The target was a ribbon-helix-helix protein CopG domain-containing protein from Euryarchaeota.

Target sequence: MRHRIHANYIGDQMKAETITARVPEDLLREIEEIGEVEEIDRTEVVKRLLSSAAKHWKVERALQLLRDGKVTLRRAARIAEVTYVEMLDLSSQMDIAIKMEPEDVIKDLEG

Starting binder sequence: SAEAAMILEWLSGIKSVYKYFAKQGSTEQVPIIAPVLEALYERVEDPSNKADVQKMLNIINDPKITDPFAKFAKLEKLIDKLMSKLRQ

In silico complex, binder last:
Amino acid sequence: MRHRIHANYIGDQMKAETITARVPEDLLREIEEIGEVEEIDRTEVVKRLLSSAAKHWKVERALQLLRDGKVTLRRAARIAEVTYVEMLDLSSQMDIAIKMEPEDVIKDLEG
Amino acid sequence: SAEAAMILEWLSGIKSVYKYFAKQGSTEQVPIIAPVLEALYERVEDPSNKADVQKMLNIINDPKITDPFAKFAKLEKLIDKLMSKLRQ
């Protein structure tokens, strides 16, 4: 059984860890193609794809919660890890009806 | 300047709010944007910039302009003019 070595488990700081997964040969070939086109190594491709997929998942979750009326635009922006204005643009692109309050816009622009 | 950067950010946000309502075919943008413009006005200190924002407030609060789309066409021209001035 393979053991992972965990760095920086002391305290509540962000830590880097190794994950392991078996991938289909076709996916590996696609990863290698991306690396060749983008001129980056396999590890960097995987990190970029995982980061992009996690971001996409957060955005899709936030948009679904907005569509269902379960969150404000402000909370959706926090879930998606984007600005209020970016979340507004995303909602507009997806034709999601939102309830907007001027106080929420002002607070977002204040930073 | 720090004030110019603030004005640019706030005006960009106002345009995004307007674009959302325009795409939805809505007429509800005035009650949302007017308080945001008022808050911007309160935060602007340079007299020239403050006068430019006042012109925007005069448009959005003008009861004689009843069509919200016509109102925002005039407003957008003022917004773009100030943003262009501040980017030089």

All structures and binding outcomes described here were computed predictions, not measurements.

## Mutant 1: position 20

Changing binder tyrosine 20 to isoleucine was predicted to be damaging. From the binder's first helix, Tyr20 had rested against target Leu88, Ser92, Ile98 and Met100 and hydrogen-bonded to the Ile98 backbone. Isoleucine lacks the hydroxyl for that bond, which may have mattered in this sequence, but the mutant could not be placed reliably on the target. The starting design remained the parent sequence.

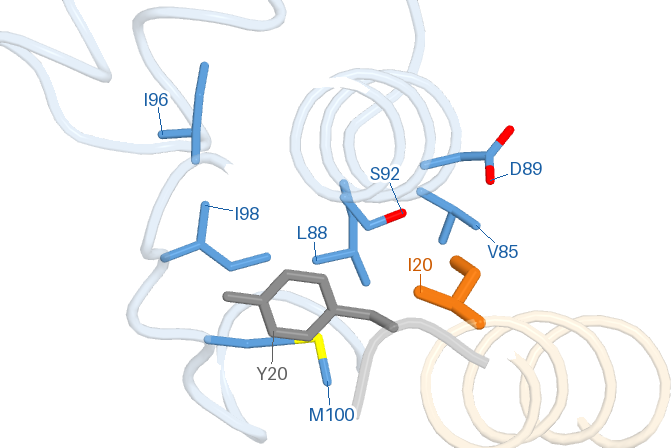
Tyrosine 20 (old side chain, gray) to isoleucine (new, orange), with target residues in blue, including Leu88, Ser92, Ile98 and Met100. Throughout, dashed lines are the polar contacts of just the one model drawn; some don't hold up in repeat predictions, and the text doesn't count them.

## Mutant 2: positions 9, 10, 20 and 36

Combining glutamate 9 to methionine, tryptophan 10 to phenylalanine, tyrosine 20 to histidine and valine 36 to phenylalanine gave much lower predicted affinity. Besides replacing Tyr20, this disturbed Trp10, which had leaned on target Leu109, and Glu9, which had grazed it. Val36, on the second helix, had met target Pro102, Val105 and Ile106. No dependable complex emerged, and the set was discarded with no single substitution identifiable as the cause.

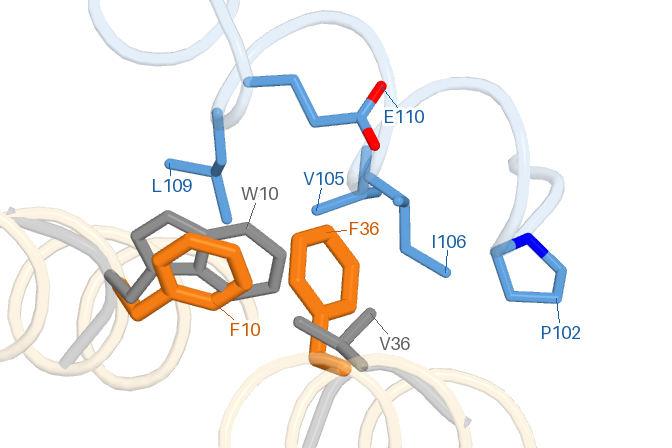
Valine 36 and tryptophan 10 each to phenylalanine, overlaid on the parent's pose beside target Pro102, Val105, Ile106 and Leu109.

## Mutant 3: positions 13, 16, 17 and 43

Together, glycine 13 to alanine, serine 16 to alanine, valine 17 to isoleucine and arginine 43 to lysine were predicted to be advantageous. Ala13 settled against target Leu109, which glycine had scarcely reached, while position 16 stayed in glancing contact. Ile17 kept valine's target partners, Leu88, Met100 and Val105. Lys43 preserved the salt bridge to target Glu110 and, like binder Trp10, now packed against it. Closer packing and alanine's preference for helices may both have helped. All four substitutions entered the parent sequence.

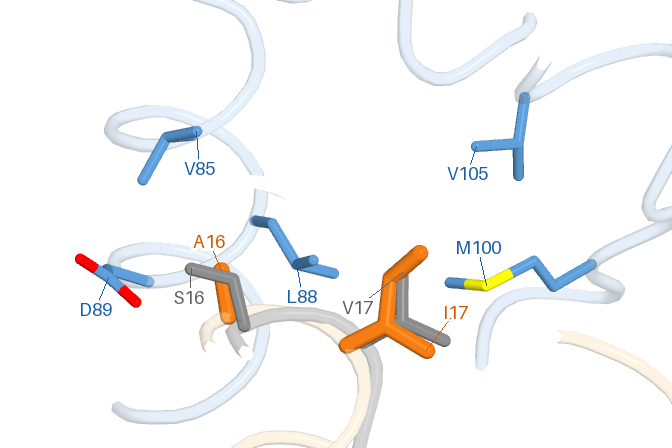
Valine 17 to isoleucine and serine 16 to alanine, near target Val85, Leu88, Asp89, Met100 and Val105.

## Mutant 4: position 29

With glutamine 29 changed to phenylalanine, the design was expected to be a stronger binder and became the parent sequence. Neither side chain at this second-helix position touched the target consistently. Elsewhere, binder Ile32 gained target Glu101, while binder Ile17 and Lys23 lost packing against Leu88 and Ser92, respectively. These shifts did not explain the gain.

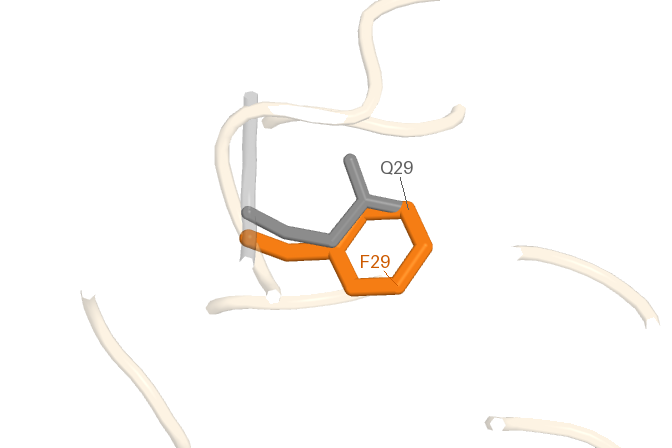
Glutamine 29 to phenylalanine, with no target residue near enough to show.

## Mutant 5: positions 16 and 35

Predicted affinity was lower after changing alanine 16 to leucine and proline 35 to methionine. In the parent sequence, Ala16 now sat against target Leu88. The bulkier leucine instead met Val85 and Asp89, the latter perhaps a poor neighbour for a hydrocarbon. Met35 kept proline's contact with target Pro102, but binder Ile32 lost Glu101. Either substitution could have been responsible, and neither was kept.

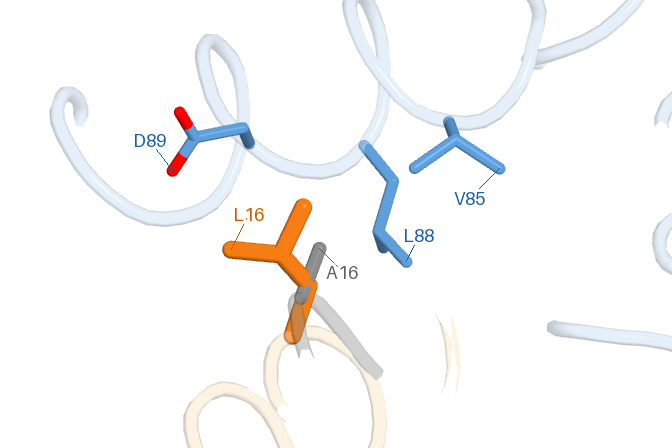
Alanine 16 to leucine, beside target Val85, Leu88 and Asp89.

## Mutant 6: position 20

In the updated parent sequence, tyrosine 20 to isoleucine was predicted to be tolerated, with no clear change. Tyrosine had packed against target Leu88, Ser92 and Ile98 and hydrogen-bonded to the Ile96 and Ile98 backbones. Isoleucine touched only Ser91 and Ser92, but binder Lys23 gained a possibly compensating hydrogen bond to the target's Gln93 backbone. Tyr20 stayed, though the contrast with mutant 1 showed that a substitution's cost depended on the surrounding sequence.

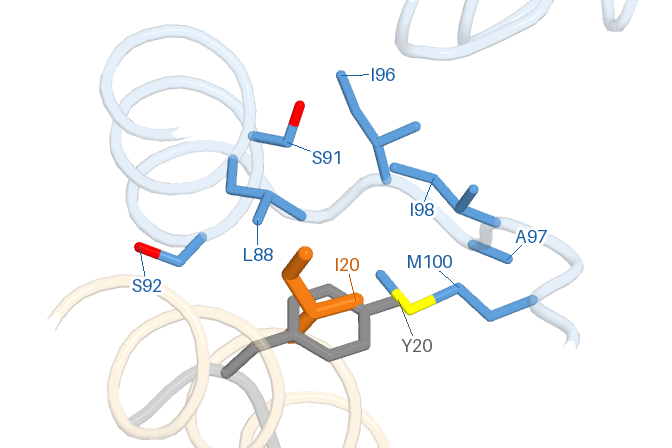
Tyrosine 20 to isoleucine, among target Leu88, Ser91, Ser92, Ile96 and Ile98.

## Mutant 7: positions 19 and 20

Pairing lysine 19 to isoleucine with tyrosine 20 to isoleucine made the design more likely to bind, by the model. Position 19 traded a salt bridge with target Asp89 for packing against Ser92, and Ile20 reached target Ile98 and Met100 as well as Ser91 and Ser92. Binder Lys23 bonded to the Gln93 backbone and gave up its salt bridge to target Asp95, which accepted a hydrogen bond from binder Gln24. Comparison with mutant 6 credited Ile19 in this setting, perhaps because it helped seat Ile20 against the target's hydrophobic loop. Both were carried forward.

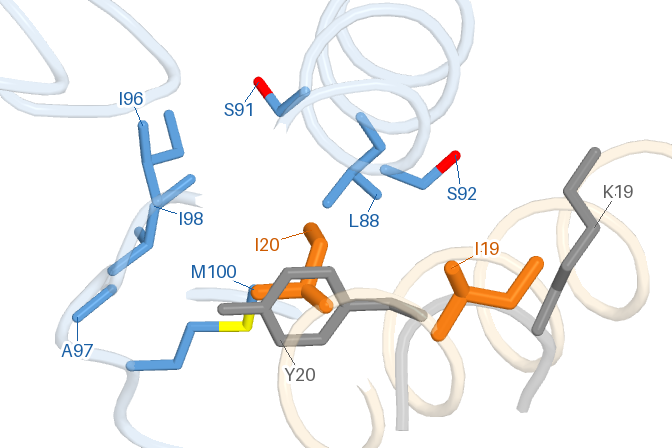
Tyrosine 20 and lysine 19 each to isoleucine, near target Ser91, Ser92, Ile98 and Met100.

## Mutant 8: position 20

Isoleucine 20 to serine was predicted to be severely damaging and was dropped. The small polar side chain merely brushed target Ser92 and Ile98. Binder Ile19 also lost Ser92, and the hydrogen bonds to target Gln93 and Asp95 disappeared, suggesting that a well-fitted residue at position 20 supported its neighbours' contacts.

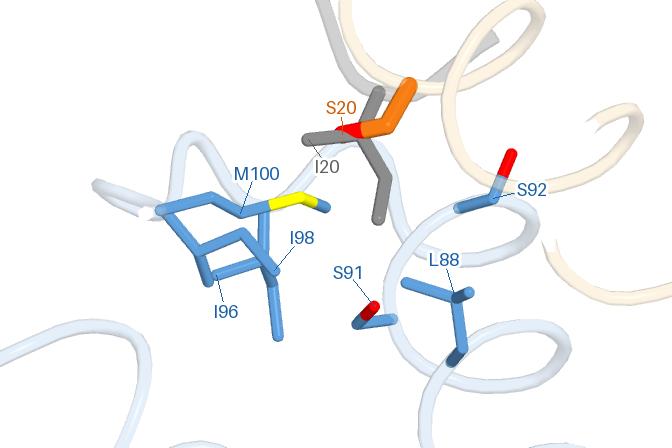
Isoleucine 20 to serine, facing target Ser91, Ser92, Ile98 and Met100.

## Mutant 9: position 12

By the model, serine 12 to aspartate left the design far less likely to bind. Ser12, on the first helix, had only skimmed target Val85, and the mutant's placement was too uncertain to interpret. A charge beside that nonpolar residue, or aspartate's poor fit to helices, might have been the cause. Serine was retained.

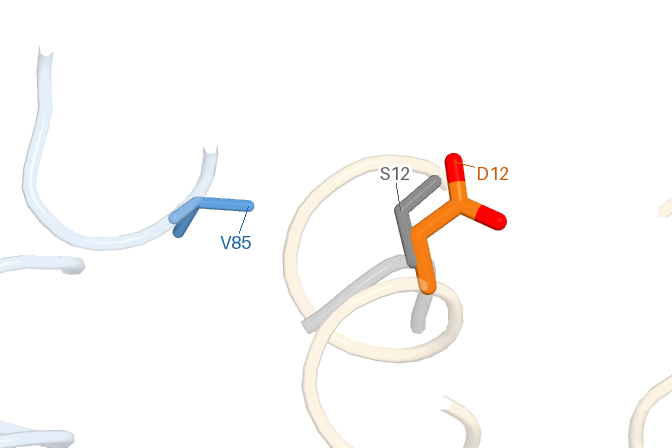
Serine 12 to aspartate, next to target Val85.

## Mutant 10: positions 10 and 35

A much weaker binder was expected from tryptophan 10 to phenylalanine with proline 35 to isoleucine. Trp10 had covered target Leu109 and Glu110, and Pro35 had met target Pro102. The mutant found no reliable binding position and was set aside. Phe10 had also appeared in mutant 2, and loss of Pro35 in mutant 5, so both were suspect, but neither was tested alone.

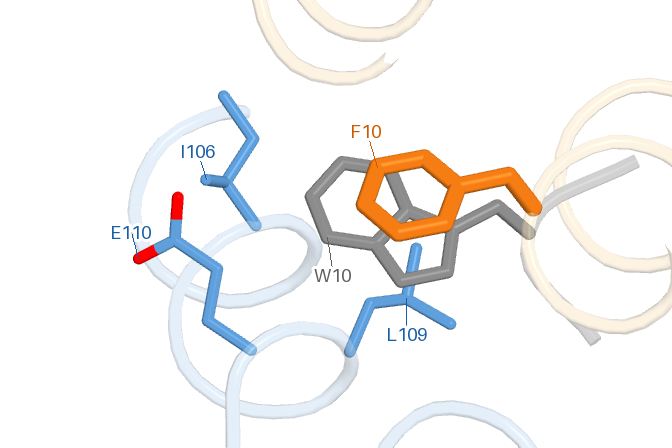
Tryptophan 10 to phenylalanine, beside target Ile106, Leu109 and Glu110.

## Mutant 11: positions 32 and 36

Changing isoleucine 32 to tryptophan and valine 36 to isoleucine sharply lowered predicted affinity. On the target, Trp32 added Glu101 and Val105 to its existing partners Met100 and Pro102, and Ile36 added Ile106 to Val105. However, binder Ile17 and Ile20 both lost Met100, and Ile20 lost Ser91. Extra bulk on the second helix may have displaced the first, and the parent sequence stood.

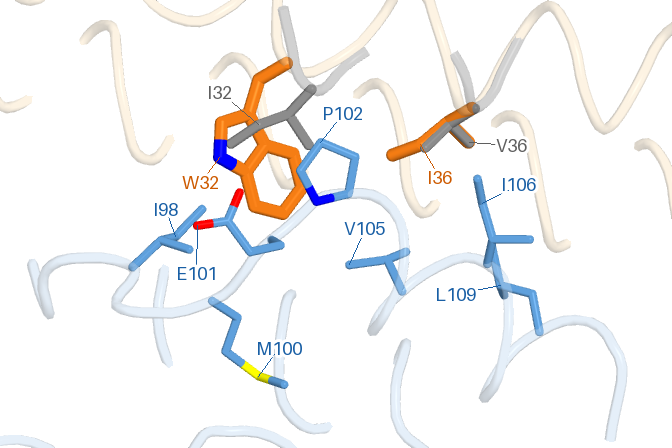
Isoleucine 32 to tryptophan and valine 36 to isoleucine, near target Met100, Glu101, Pro102, Val105 and Ile106.

## Mutant 12: position 43

Reverting lysine 43 to arginine left predicted affinity about the same. Arginine lost the packing against target Glu110 but kept the salt bridge, suggesting that either positive side chain could serve. Lysine stayed.

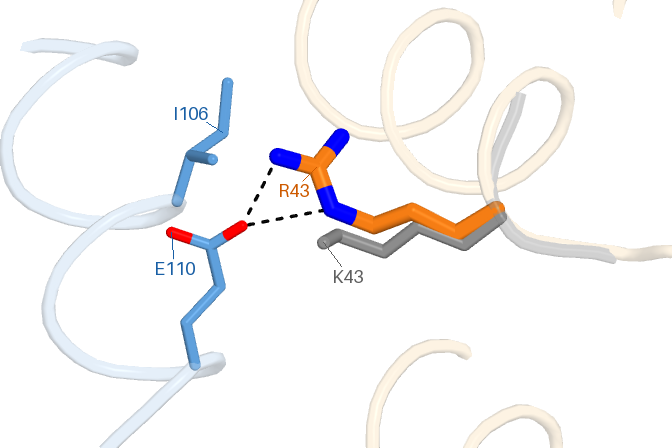
Lysine 43 to arginine, with target Ile106 and Glu110.

## Mutant 13: position 10

Tryptophan 10 to tyrosine was predicted to be tolerated, without advantage. The smaller ring still lay against target Leu109 but no longer against Glu110, so the latter contact appeared dispensable. The parent sequence kept tryptophan.

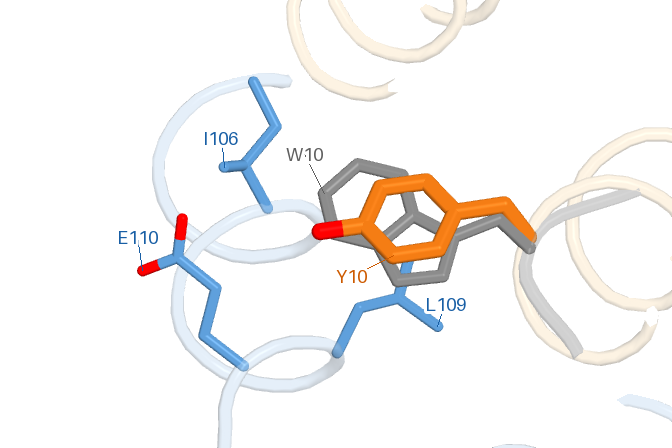
Tryptophan 10 to tyrosine, alongside target Ile106, Leu109 and Glu110.

## Mutant 14: position 32

Isoleucine 32 to methionine was expected to give a far weaker binder and was not adopted. Like tryptophan, methionine reached beyond target Met100 and Pro102 to Glu101 and Val105. Again the first helix lost contacts, as Ile20 parted from target Ile98 and Gln24 from target Ile96. Compact, branched isoleucine apparently let both helices fit at once.

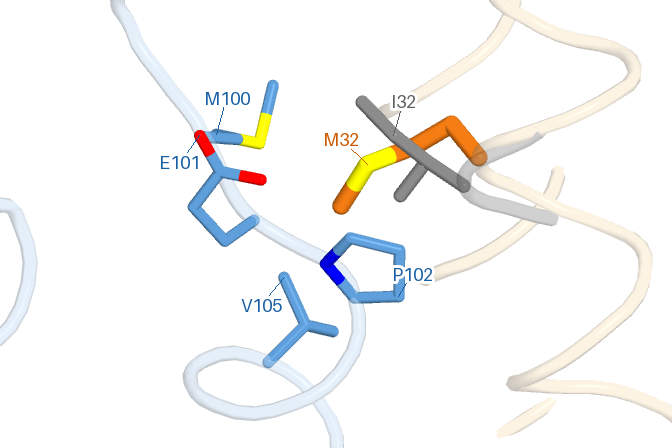
Isoleucine 32 to methionine, near target Met100, Glu101, Pro102 and Val105.

## Mutant 15: position 9

Predicted affinity was higher after changing glutamate 9 to glutamine, which joined the parent sequence. Glu9 had packed against target Val85, whereas glutamine hardly reached it, so the contacts did not account for the gain. Removing a negative charge may have eased repulsion from this acidic region of the target.

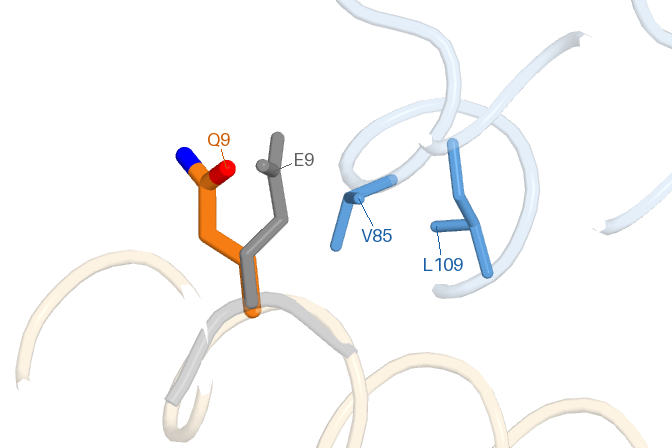
Glutamate 9 to glutamine, with target Val85 and Leu109.

## Mutant 16: position 20

Isoleucine 20 to methionine was predicted to be highly damaging and was discarded. Methionine held target Ile98 and Met100 but lost Ser91 and Ser92. As with serine, binder Ile19 left Ser92 and the hydrogen bonds to target Gln93 and Asp95 vanished. New contacts elsewhere, with target Val105, Ile106 and Leu109, did not compensate. Shape therefore seemed to matter here, beyond hydrophobicity alone.

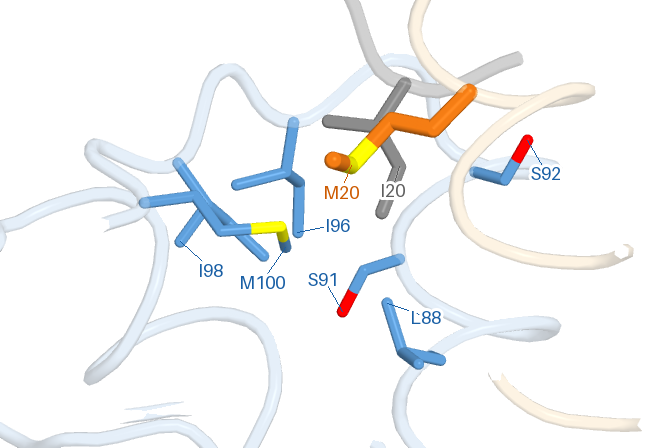
Isoleucine 20 to methionine, among target Ser91, Ser92, Ile98 and Met100.

## The resulting design

Mutant 15 was the best overall and was expected to be a far stronger binder than the starting design. It carried Gln9, Ala13, Ala16, Ile17, Ile19, Ile20, Phe29 and Lys43.

Final binder sequence: SAEAAMILQWLSAIKAIYIIFAKQGSTEFVPIIAPVLEALYEKVEDPSNKADVQKMLNIINDPKITDPFAKFAKLEKLIDKLMSKLRQ

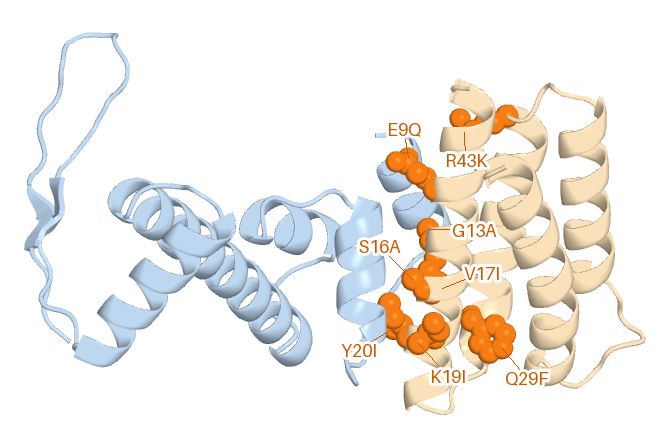
The whole final complex, with the target pale blue, the binder pale orange and side chains that differ from the start as orange spheres.

On the binder's first helix, the predictions favored a largely nonpolar face. Tryptophan or tyrosine at position 10 and alanine at 13 met target Leu109, while Ala16 and Ile17 covered target Leu88, although positions 13, 16 and 17 improved only as part of a group. Isoleucines at 19 and 20 together fitted target Ser91, Ser92, Ile98 and Met100, with binder Lys23 and Gln24 supplying hydrogen bonds nearby. Neutral glutamine was preferred to glutamate at 9.

On the second helix, they favored isoleucine at 32 against target Met100 and Pro102, and lysine or arginine at 43 opposite target Glu110. Compact Pro35, Val36 and Ala39 lined target Pro102, Val105 and Ile106, and Phe29 helped without steady contact.

The predictions argued against aspartate at 12, serine or methionine at 20 and methionine at 32. Less certainly, since they appeared only in combinations, they disfavored phenylalanine at 10, replacement of Pro35 and added bulk at 16, 32 or 36. Extra contacts brought no predicted benefit when they cost the fit around position 20.